Scientist: The target is an Arm DNA-binding domain-containing protein from Steroidobacter sp., possibly just one domain of it: MPLTNIQVEKAKPRDKHWKLFDEKGLYLLVSKDGHKWWRLKYRFGGRSDGKPGKAEKVLALGVFPEVSLKRAREKRDEARRLLADHIDPST

The starting binder is this nanobody, numbered sequentially along its chain: QVQLVESGGGLVQTGDSLRLSCAASGRTYDLLQMGWFRQAPGKERELVAAITWLDGKTYYADFAKGRFTISRDNAKNMLYLRMSSLKPEDTAVYYCAASLVETKEFLASDFQYWGQGTQVTVSS

The predicted pose of the binder on its target:
């Protein structure tokens, strides 16, 4: 289920870092110290272990509340457009 | 907007130990990984060790295993590399690097921020 602004605002730290998932690879990482970081899980490039498929990567998209849920989704969508063009959004 | 400054390099003898430090400043909240790379004259820059910034998981190149220890202090935004049992082939410029990407590939191209490097010279 996609995140709501209230879920993001109310998320509390736990004993270990934990994740709140939005859609299309975007999630909020809540640290033990209460930091809230936007992350994008994606695939790009070759794997170093020789297995088929692309390497799995995670890209930082910024920190809540400086980056809102709306802005994080915009950044995710921009990254996904680059991926569709075979461009690594981290570069 | 991340600046990395290495320190702790120098001239040492075979068998000595040395600790490198890297101070990170600026917009460090987006960093997912940090690492140490080295480059000897005429060679390509190579990974020495990397660490995930949040949970401290470490990765080492084969030549570093058992001799080098990477660690970090998140409160001070410091990265360290303790090097022991140093050999002449460890002679290189050592670079602190930081990444907005978490990956297991550890290619130099995966790191967006680099220090200017610190020279380590190991004599016989």
């Amino acid at each position: 289920m996609p995140l709501t602004n209230i879920q993001v605002e109310k998320a509390k730290p736990r004993d270990k870092h934990w994740k709140l998932f939005d859609e299309k690879g975007l999630y909020l990482l809540v640290s033990k110290d209460g930091h809230k970081w936007w992350r994008l899980k994606y695939r790009f490039g070759g794997r170093s272990d020789g297995k088929p498929g692309k390497a799995e990567k995670v890209l930082a998209l910024g920190v809540f509340p400086e980056v809102s849920l709306k802005r994080a989704r915009e950044k995710r969508d921009e990254a996904r457009r680059l991926l569709a063009d075979h461009i690594d959004p981290s570069t | 907007q991340v600046q990395l400054v290495e320190s702790g390099g120098g001239l040492v003898q075979t068998g000595d130990s040395l600790r490198l430090s890297c101070a990170a400043s600026g917009r460090t909240y987006d960093l997912l990984q940090m690492g140490w790379f080295r480059q000897a004259p005429g060679k390509e820059r190579e990974l020495v060790a990397a660490i995930t910034w949040l949970d401290g998981k470490t990765y080492y190149a084969d030549f570093a295993k058992g001799r080098f220890t990477i660690s970090r202090d998140n409160a001070k935004n410091m990265l360290y590399l303790r090097m022991s049992s140093l050999k002449p082939e460890d002679t290189a410029v050592y670079y602190c690097a930081a990444s907005l990407v978490e990956t297991k590939e550890f290619l130099a191209s995966d790191f967006q921020y680099w220090g200017q490097g610190t020279q380590v010279t190991v004599s016989s």

Where does it sit?

Colleague: Its CDR3 runs along the target strand from Ala55 to Ala60 and reaches the loop holding Arg47 and Ser48. CDR1 lies over the target's Arg39, Ala60 and Val63, and CDR2 meets its His17 and Trp37. All structures and binding effects here are computed, not measured. Each mutant is compared with the template, meaning the best design so far.

Scientist: Take leucine 100 to isoleucine in CDR3. The leucine's backbone hydrogen-bonds to that of the target's Ala60. Hypothetically, would this make binding worse or better?

Colleague: Better, by prediction, so this becomes the template. Ile100 keeps the bond and adds packing against the target's Leu59. Its branch near the backbone probably suits an extended chain and puts nonpolar surface beside that leucine.

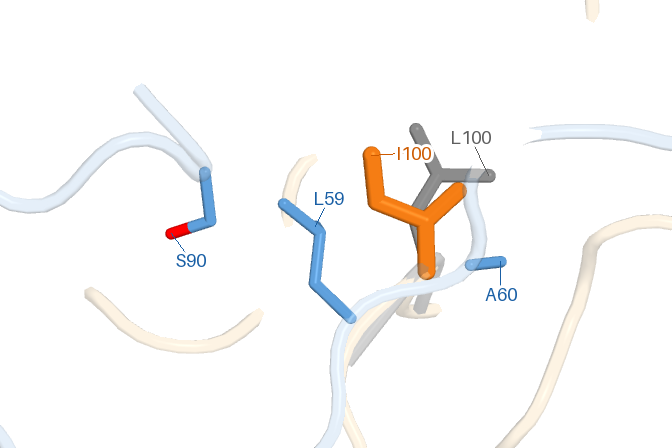
Leucine 100 to isoleucine near the target's Leu59 and Ala60, with the old side chain gray, the new one orange and target residues blue. Only one of the repeated predictions is pictured each time, with dashes for its possible hydrogen bonds; a bond that most other predictions lack is treated as absent in the text.

Scientist: The binder's Glu105 rests against the target's Arg47, Ser48 and Ala55, and hydrogen-bonds to both the side chain and backbone of Ser48. Does glutamate 105 to aspartate tend to improve or spoil binding?

Colleague: It is predicted to spoil it badly, and the template stays. Asp105 holds on to Ser48 but loses Arg47 and Ala55. In this setting, a side chain one carbon shorter seems unable to span all three.

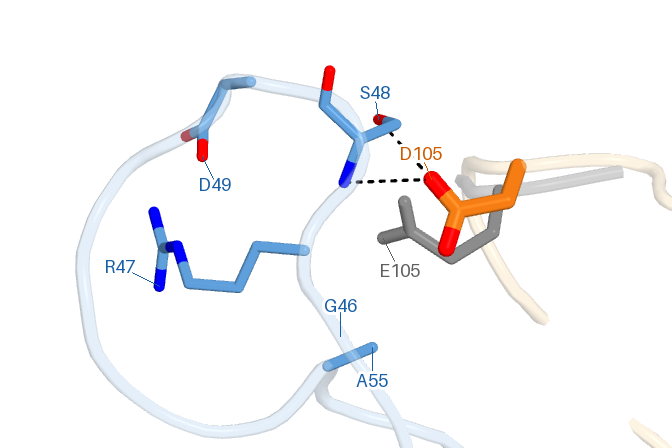
Glutamate 105 to aspartate, with the target's Arg47, Ser48 and Ala55.

Scientist: Leu107 in CDR3 has no lasting contact with the target. Might the leucine 107 to phenylalanine mutant be expected to bind more poorly?

Colleague: No, it is expected to bind better, and it is carried forward. Phe107 packs against the target's Ser48. The broad ring probably reaches a loop surface that leucine leaves uncovered.

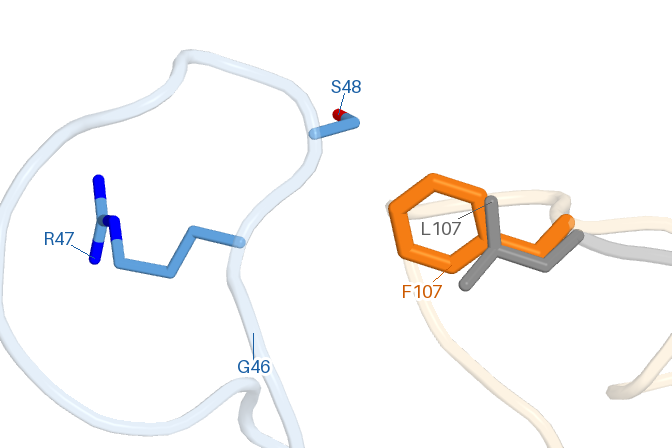
Leucine 107 to phenylalanine, beside the target's Gly46, Arg47 and Ser48.

Scientist: Now compare phenylalanine 107 to histidine with the template, where that ring lies on Ser48. Which binds more tightly?

Colleague: The template does, in the prediction. His107 finds no steady contact. The binder's Val101 gains contact with the target's Ser90, but its Thr103 loses a hydrogen bond to the target's Glu56 backbone. A smaller, more polar ring may settle less well on the loop.

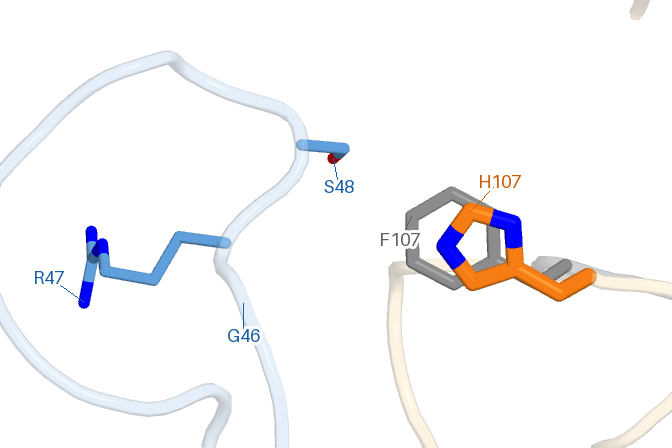
Phenylalanine 107 to histidine, shown with the target's Gly46, Arg47 and Ser48.

Scientist: Consider leucine 32 to tyrosine together with isoleucine 100 to phenylalanine. Leu32, in CDR1, touches the target's Arg39, Val58 and Ala60, while Ile100 meets Leu59 and Ala60. Does this mutant retain less affinity?

Colleague: Yes, far less is predicted, and neither substitution is kept. The mutant cannot be placed reliably on the target. Aromatic rings may be too bulky against this strand, though neither substitution can be blamed individually.

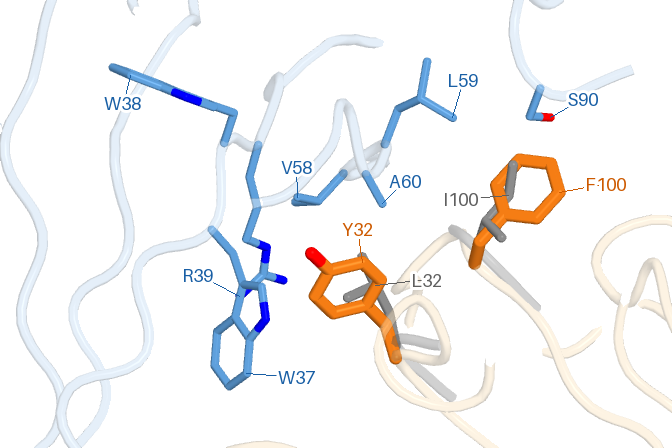
Leucine 32 to tyrosine and isoleucine 100 to phenylalanine, around the target's Arg39, Val58, Leu59 and Ala60.

Scientist: Asp30, also in CDR1, rests on the target's Ala60. Would aspartate 30 to tyrosine make binding worse or better?

Colleague: Neither, as modelled, so aspartate stays. Tyr30 only grazes Ala60. The ring apparently finds little to cover, and the charge seems dispensable.

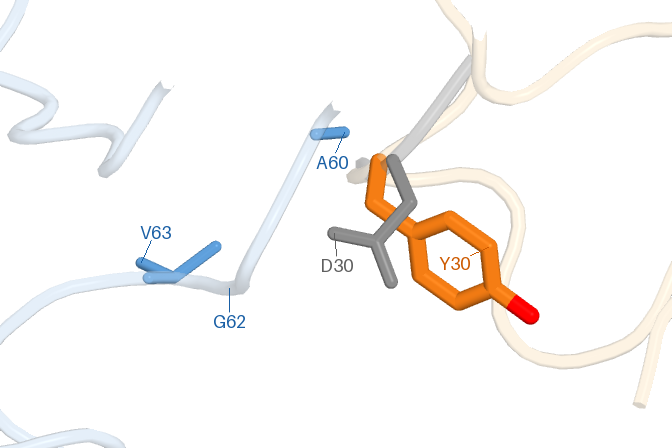
Aspartate 30 to tyrosine, near the target's Ala60, Gly62 and Val63.

Scientist: Trp53 in CDR2 makes no consistent contact with the target. Does tryptophan 53 to isoleucine improve binding or spoil it?

Colleague: It is predicted to improve it, and Ile53 joins the template. The isoleucine makes no consistent contact either, so the contacts don't explain the gain. An effect on the shape of CDR2 is only a guess.

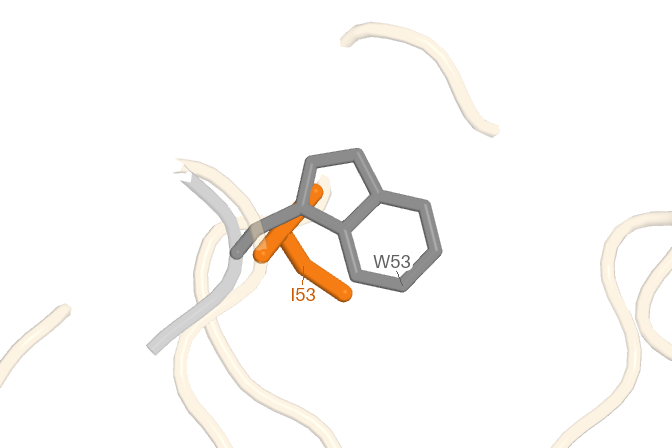
Tryptophan 53 to isoleucine, with no target residue close enough to be drawn.

Scientist: The binder's Glu105 still touches Arg47 and Ala55 and hydrogen-bonds to Ser48. Might glutamate 105 to threonine bind more poorly?

Colleague: Yes, poorer binding is expected, and the template is unchanged. Thr105 touches Arg47 and Ser48 but gives up the hydrogen bonds and Ala55. The binder's Phe107 also comes away from Arg47 and Ser48. A carboxylate, which accepts hydrogen bonds well, probably helps hold this part of CDR3 on the loop.

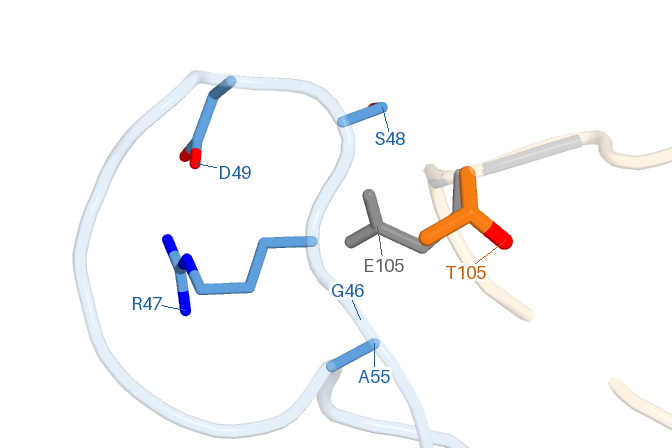
Glutamate 105 to threonine, among the target's Arg47, Ser48 and Ala55.

Scientist: Next is glutamate 105 to aspartate paired with phenylalanine 106 to leucine. Glu105 has those same contacts, and its neighbor Phe106 has no steady ones. Which binds more tightly, mutant or template?

Colleague: The mutant, by prediction, and both substitutions go forward. Asp105 keeps the Ser48 hydrogen bonds and this time reaches Arg47 and Ala55 too, while Leu106 just brushes Ser48.

Scientist: Yet aspartate fared badly before.

Colleague: Binder positions 53, 106 and 107 all differ from that earlier mutant. The new surroundings may let a shorter acid sit closer, but neither member of this pair can be given the credit alone.

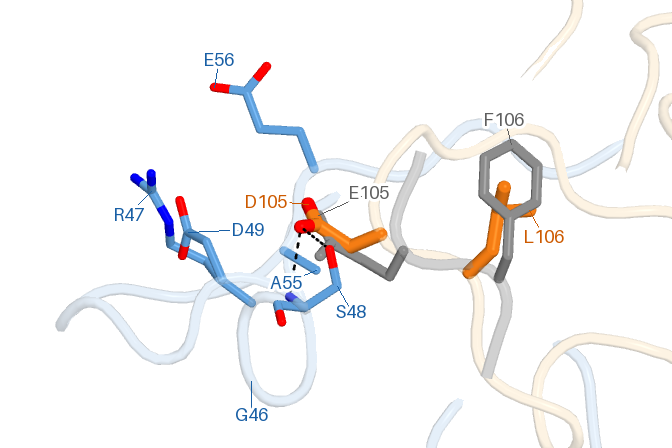
Glutamate 105 to aspartate and phenylalanine 106 to leucine, by the target's Arg47, Ser48 and Ala55.

Scientist: Thr103 in CDR3 hydrogen-bonds to the target's Glu56 backbone and lies against Lys57. Does threonine 103 to lysine retain less affinity?

Colleague: Yes, much less in the prediction, so threonine stays. Lys103 still touches Lys57, bringing two positive charges together, and the hydrogen bond is gone. The binder's Val101 picks up Ser90, but Asp105 loses Arg47 and Ala55, and Phe107 loses Ser48. Losing a short anchor probably loosens CDR3, and repulsion may add to that.

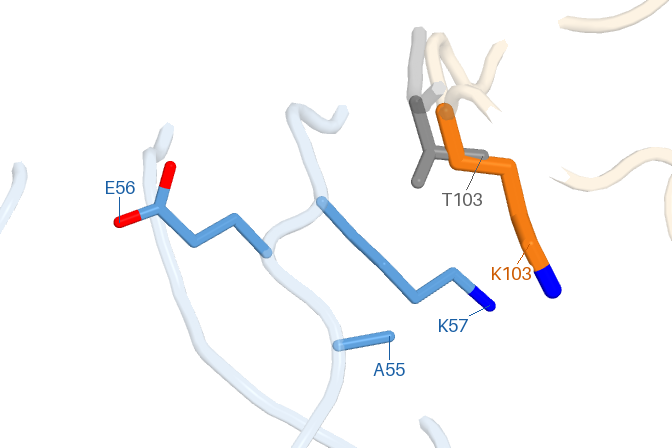
Threonine 103 to lysine, next to the target's Glu56 and Lys57.

Scientist: The binder's Asp55, in CDR2, only skims the target's His17. Would aspartate 55 to tyrosine make for a worse binder or a better one?

Colleague: Neither, according to the predictions, and it isn't adopted. Tyr55 does pack against His17, but this contact at the rim seems to add little.

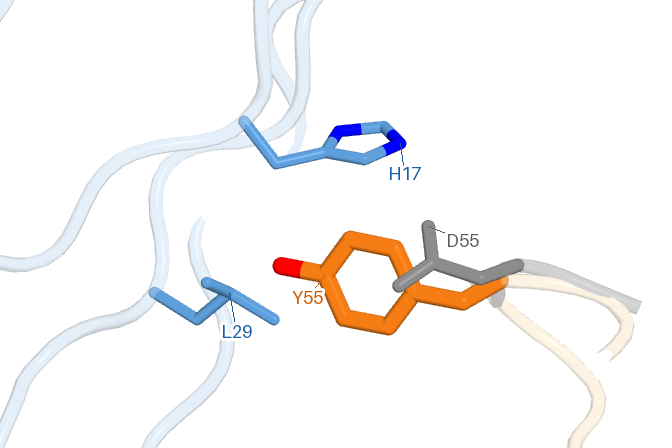
Aspartate 55 to tyrosine, with the target's His17 and Leu29.

Scientist: In the current template, Phe107 covers the target's Arg47 and Ser48. Does phenylalanine 107 to tyrosine tend to improve or spoil binding?

Colleague: It is predicted to do neither, so phenylalanine remains. Tyr107 packs on Gly46 and Ser48 and hydrogen-bonds to the backbone of Gly46, Arg47 and Ser48. Those bonds may only repay the cost of taking the hydroxyl out of water, leaving the shared six-membered ring as what counts.

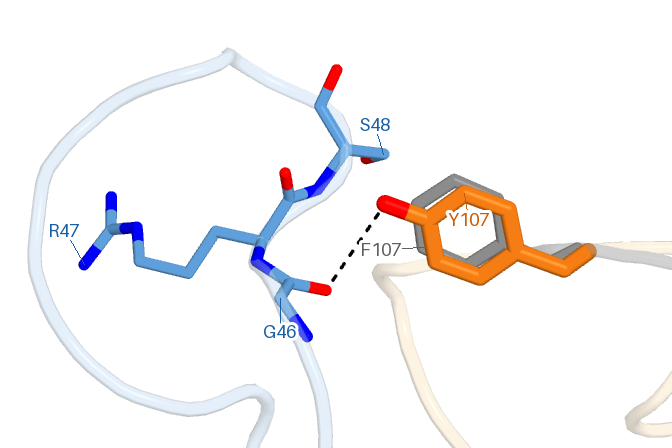
Phenylalanine 107 to tyrosine, alongside the target's Gly46, Arg47 and Ser48.

Scientist: Back to the binder's Thr103, bonded to the Glu56 backbone and touching Lys57. Might threonine 103 to glutamate be expected to bind more poorly?

Colleague: Yes, far poorer binding is expected, and it is dropped. No dependable bound arrangement emerges. Although glutamate could attract Lys57, both charges fare badly here, which suggests that threonine's size and hydroxyl matter more.

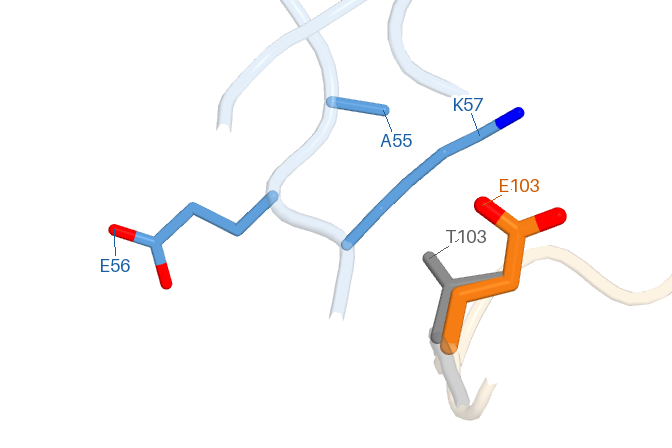
Threonine 103 to glutamate, near the target's Ala55, Glu56 and Lys57.

Scientist: Compare threonine 103 to tyrosine, replacing those same contacts, with the template. Which binds more tightly?

Colleague: The template, by a wide predicted margin. Tyr103 lies against Lys57 but makes no bond to Glu56, and the binder's Asp105 loses the target's Ala55. Tyrosine's hydroxyl probably sits too far out to stand in for threonine's.

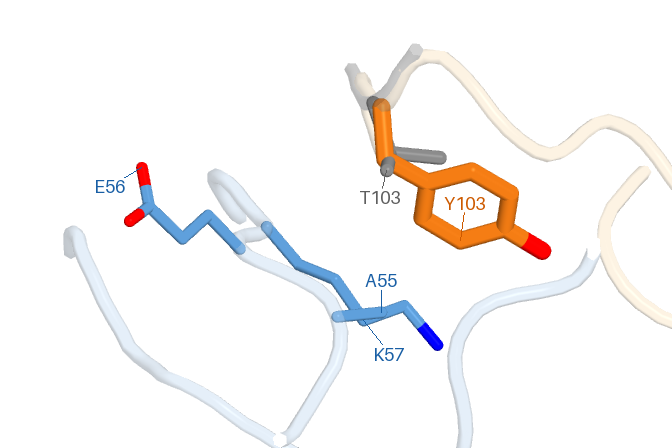
Threonine 103 to tyrosine, shown with the target's Ala55, Glu56 and Lys57.

Scientist: Glu102 in CDR3 pairs backbone to backbone with the target's Val58. Does glutamate 102 to proline retain less affinity?

Colleague: Yes, far less is predicted, so glutamate stays. The mutant's placement on the target is uncertain. Proline has no backbone NH to donate and restricts the chain's shape, so it probably disrupts the strand pairing.

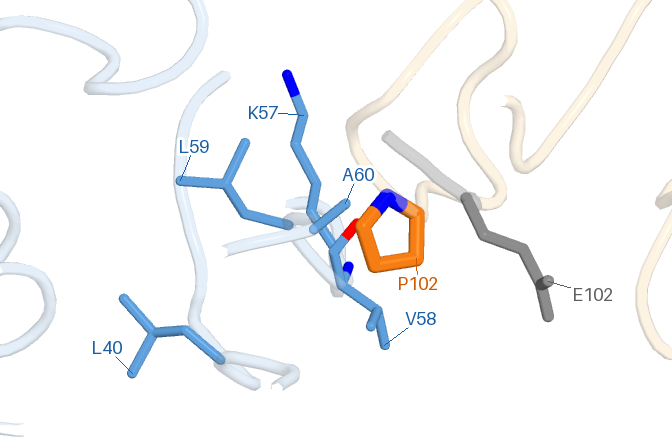
Glutamate 102 to proline, laid onto the earlier design's pose beside the target's Lys57, Val58 and Leu59.

Scientist: And aspartate 55 to serine in the binder, where the aspartate only skims the target's His17? Would binding be worse or better?

Colleague: Neither, as computed, and the template stands. Ser55 has no steady contact with the target. Aspartate, tyrosine and serine fare alike, so this position probably contributes little.

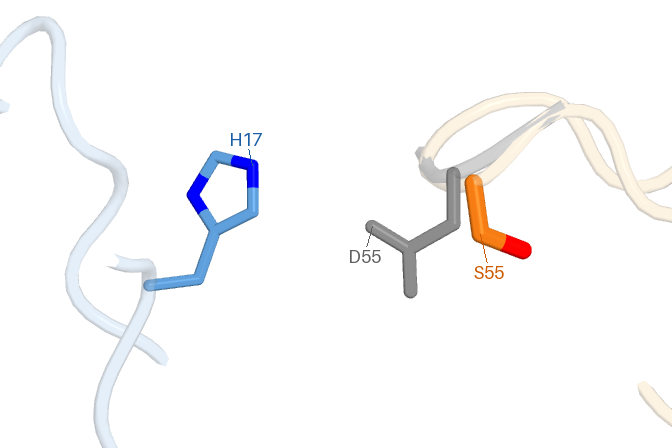
Aspartate 55 to serine, near the target's His17.

Scientist: Which design comes out best overall?

Colleague: The one carrying Ile53, Ile100, Asp105, Leu106 and Phe107. It is predicted to bind far better than the starting nanobody, with a confidently modelled interface. Its sequence is: QVQLVESGGGLVQTGDSLRLSCAASGRTYDLLQMGWFRQAPGKERELVAAITILDGKTYYADFAKGRFTISRDNAKNMLYLRMSSLKPEDTAVYYCAASIVETKDLFASDFQYWGQGTQVTVSS

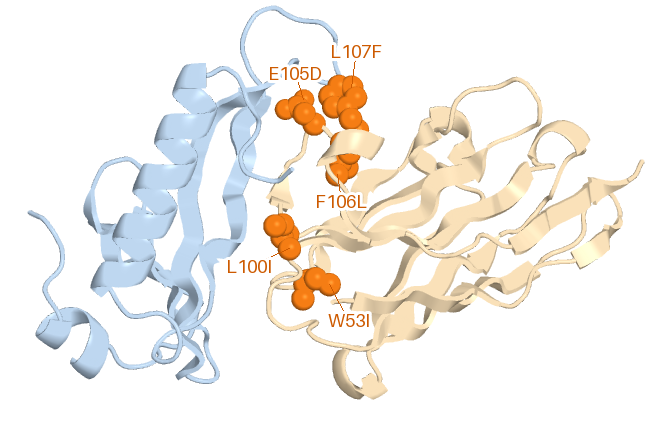
The whole final complex, with the target pale blue, the binder pale orange and the side chains that differ from the start as orange spheres.

Scientist: So what does this target want from a binder?

Colleague: The predictions favor a CDR3 that pairs with the target's strand, through the backbones of binder positions 100 and 102 at Ala60 and Val58. They favor isoleucine at 100 against Leu59, and a small threonine at 103 bonded to the Glu56 backbone. The target's Arg47 and Ser48 suit phenylalanine or tyrosine at 107 and an acid at 105, with aspartate favored only in the later setting that includes Leu106. Isoleucine is preferred to tryptophan at 53, for unclear reasons.

Around that core, the binder's Leu32 covers Arg39, Val58 and Ala60, Tyr29 meets Val63, Leu54 lies on His17, Leu29 and Trp37, and Asp110 forms a salt bridge with Lys57. Binder positions 30 and 55 tolerate the substitutions tried. The predictions argue against proline at 102, long or bulky side chains at 103, threonine at 105, histidine at 107, and aromatic rings at 32 and 100 together.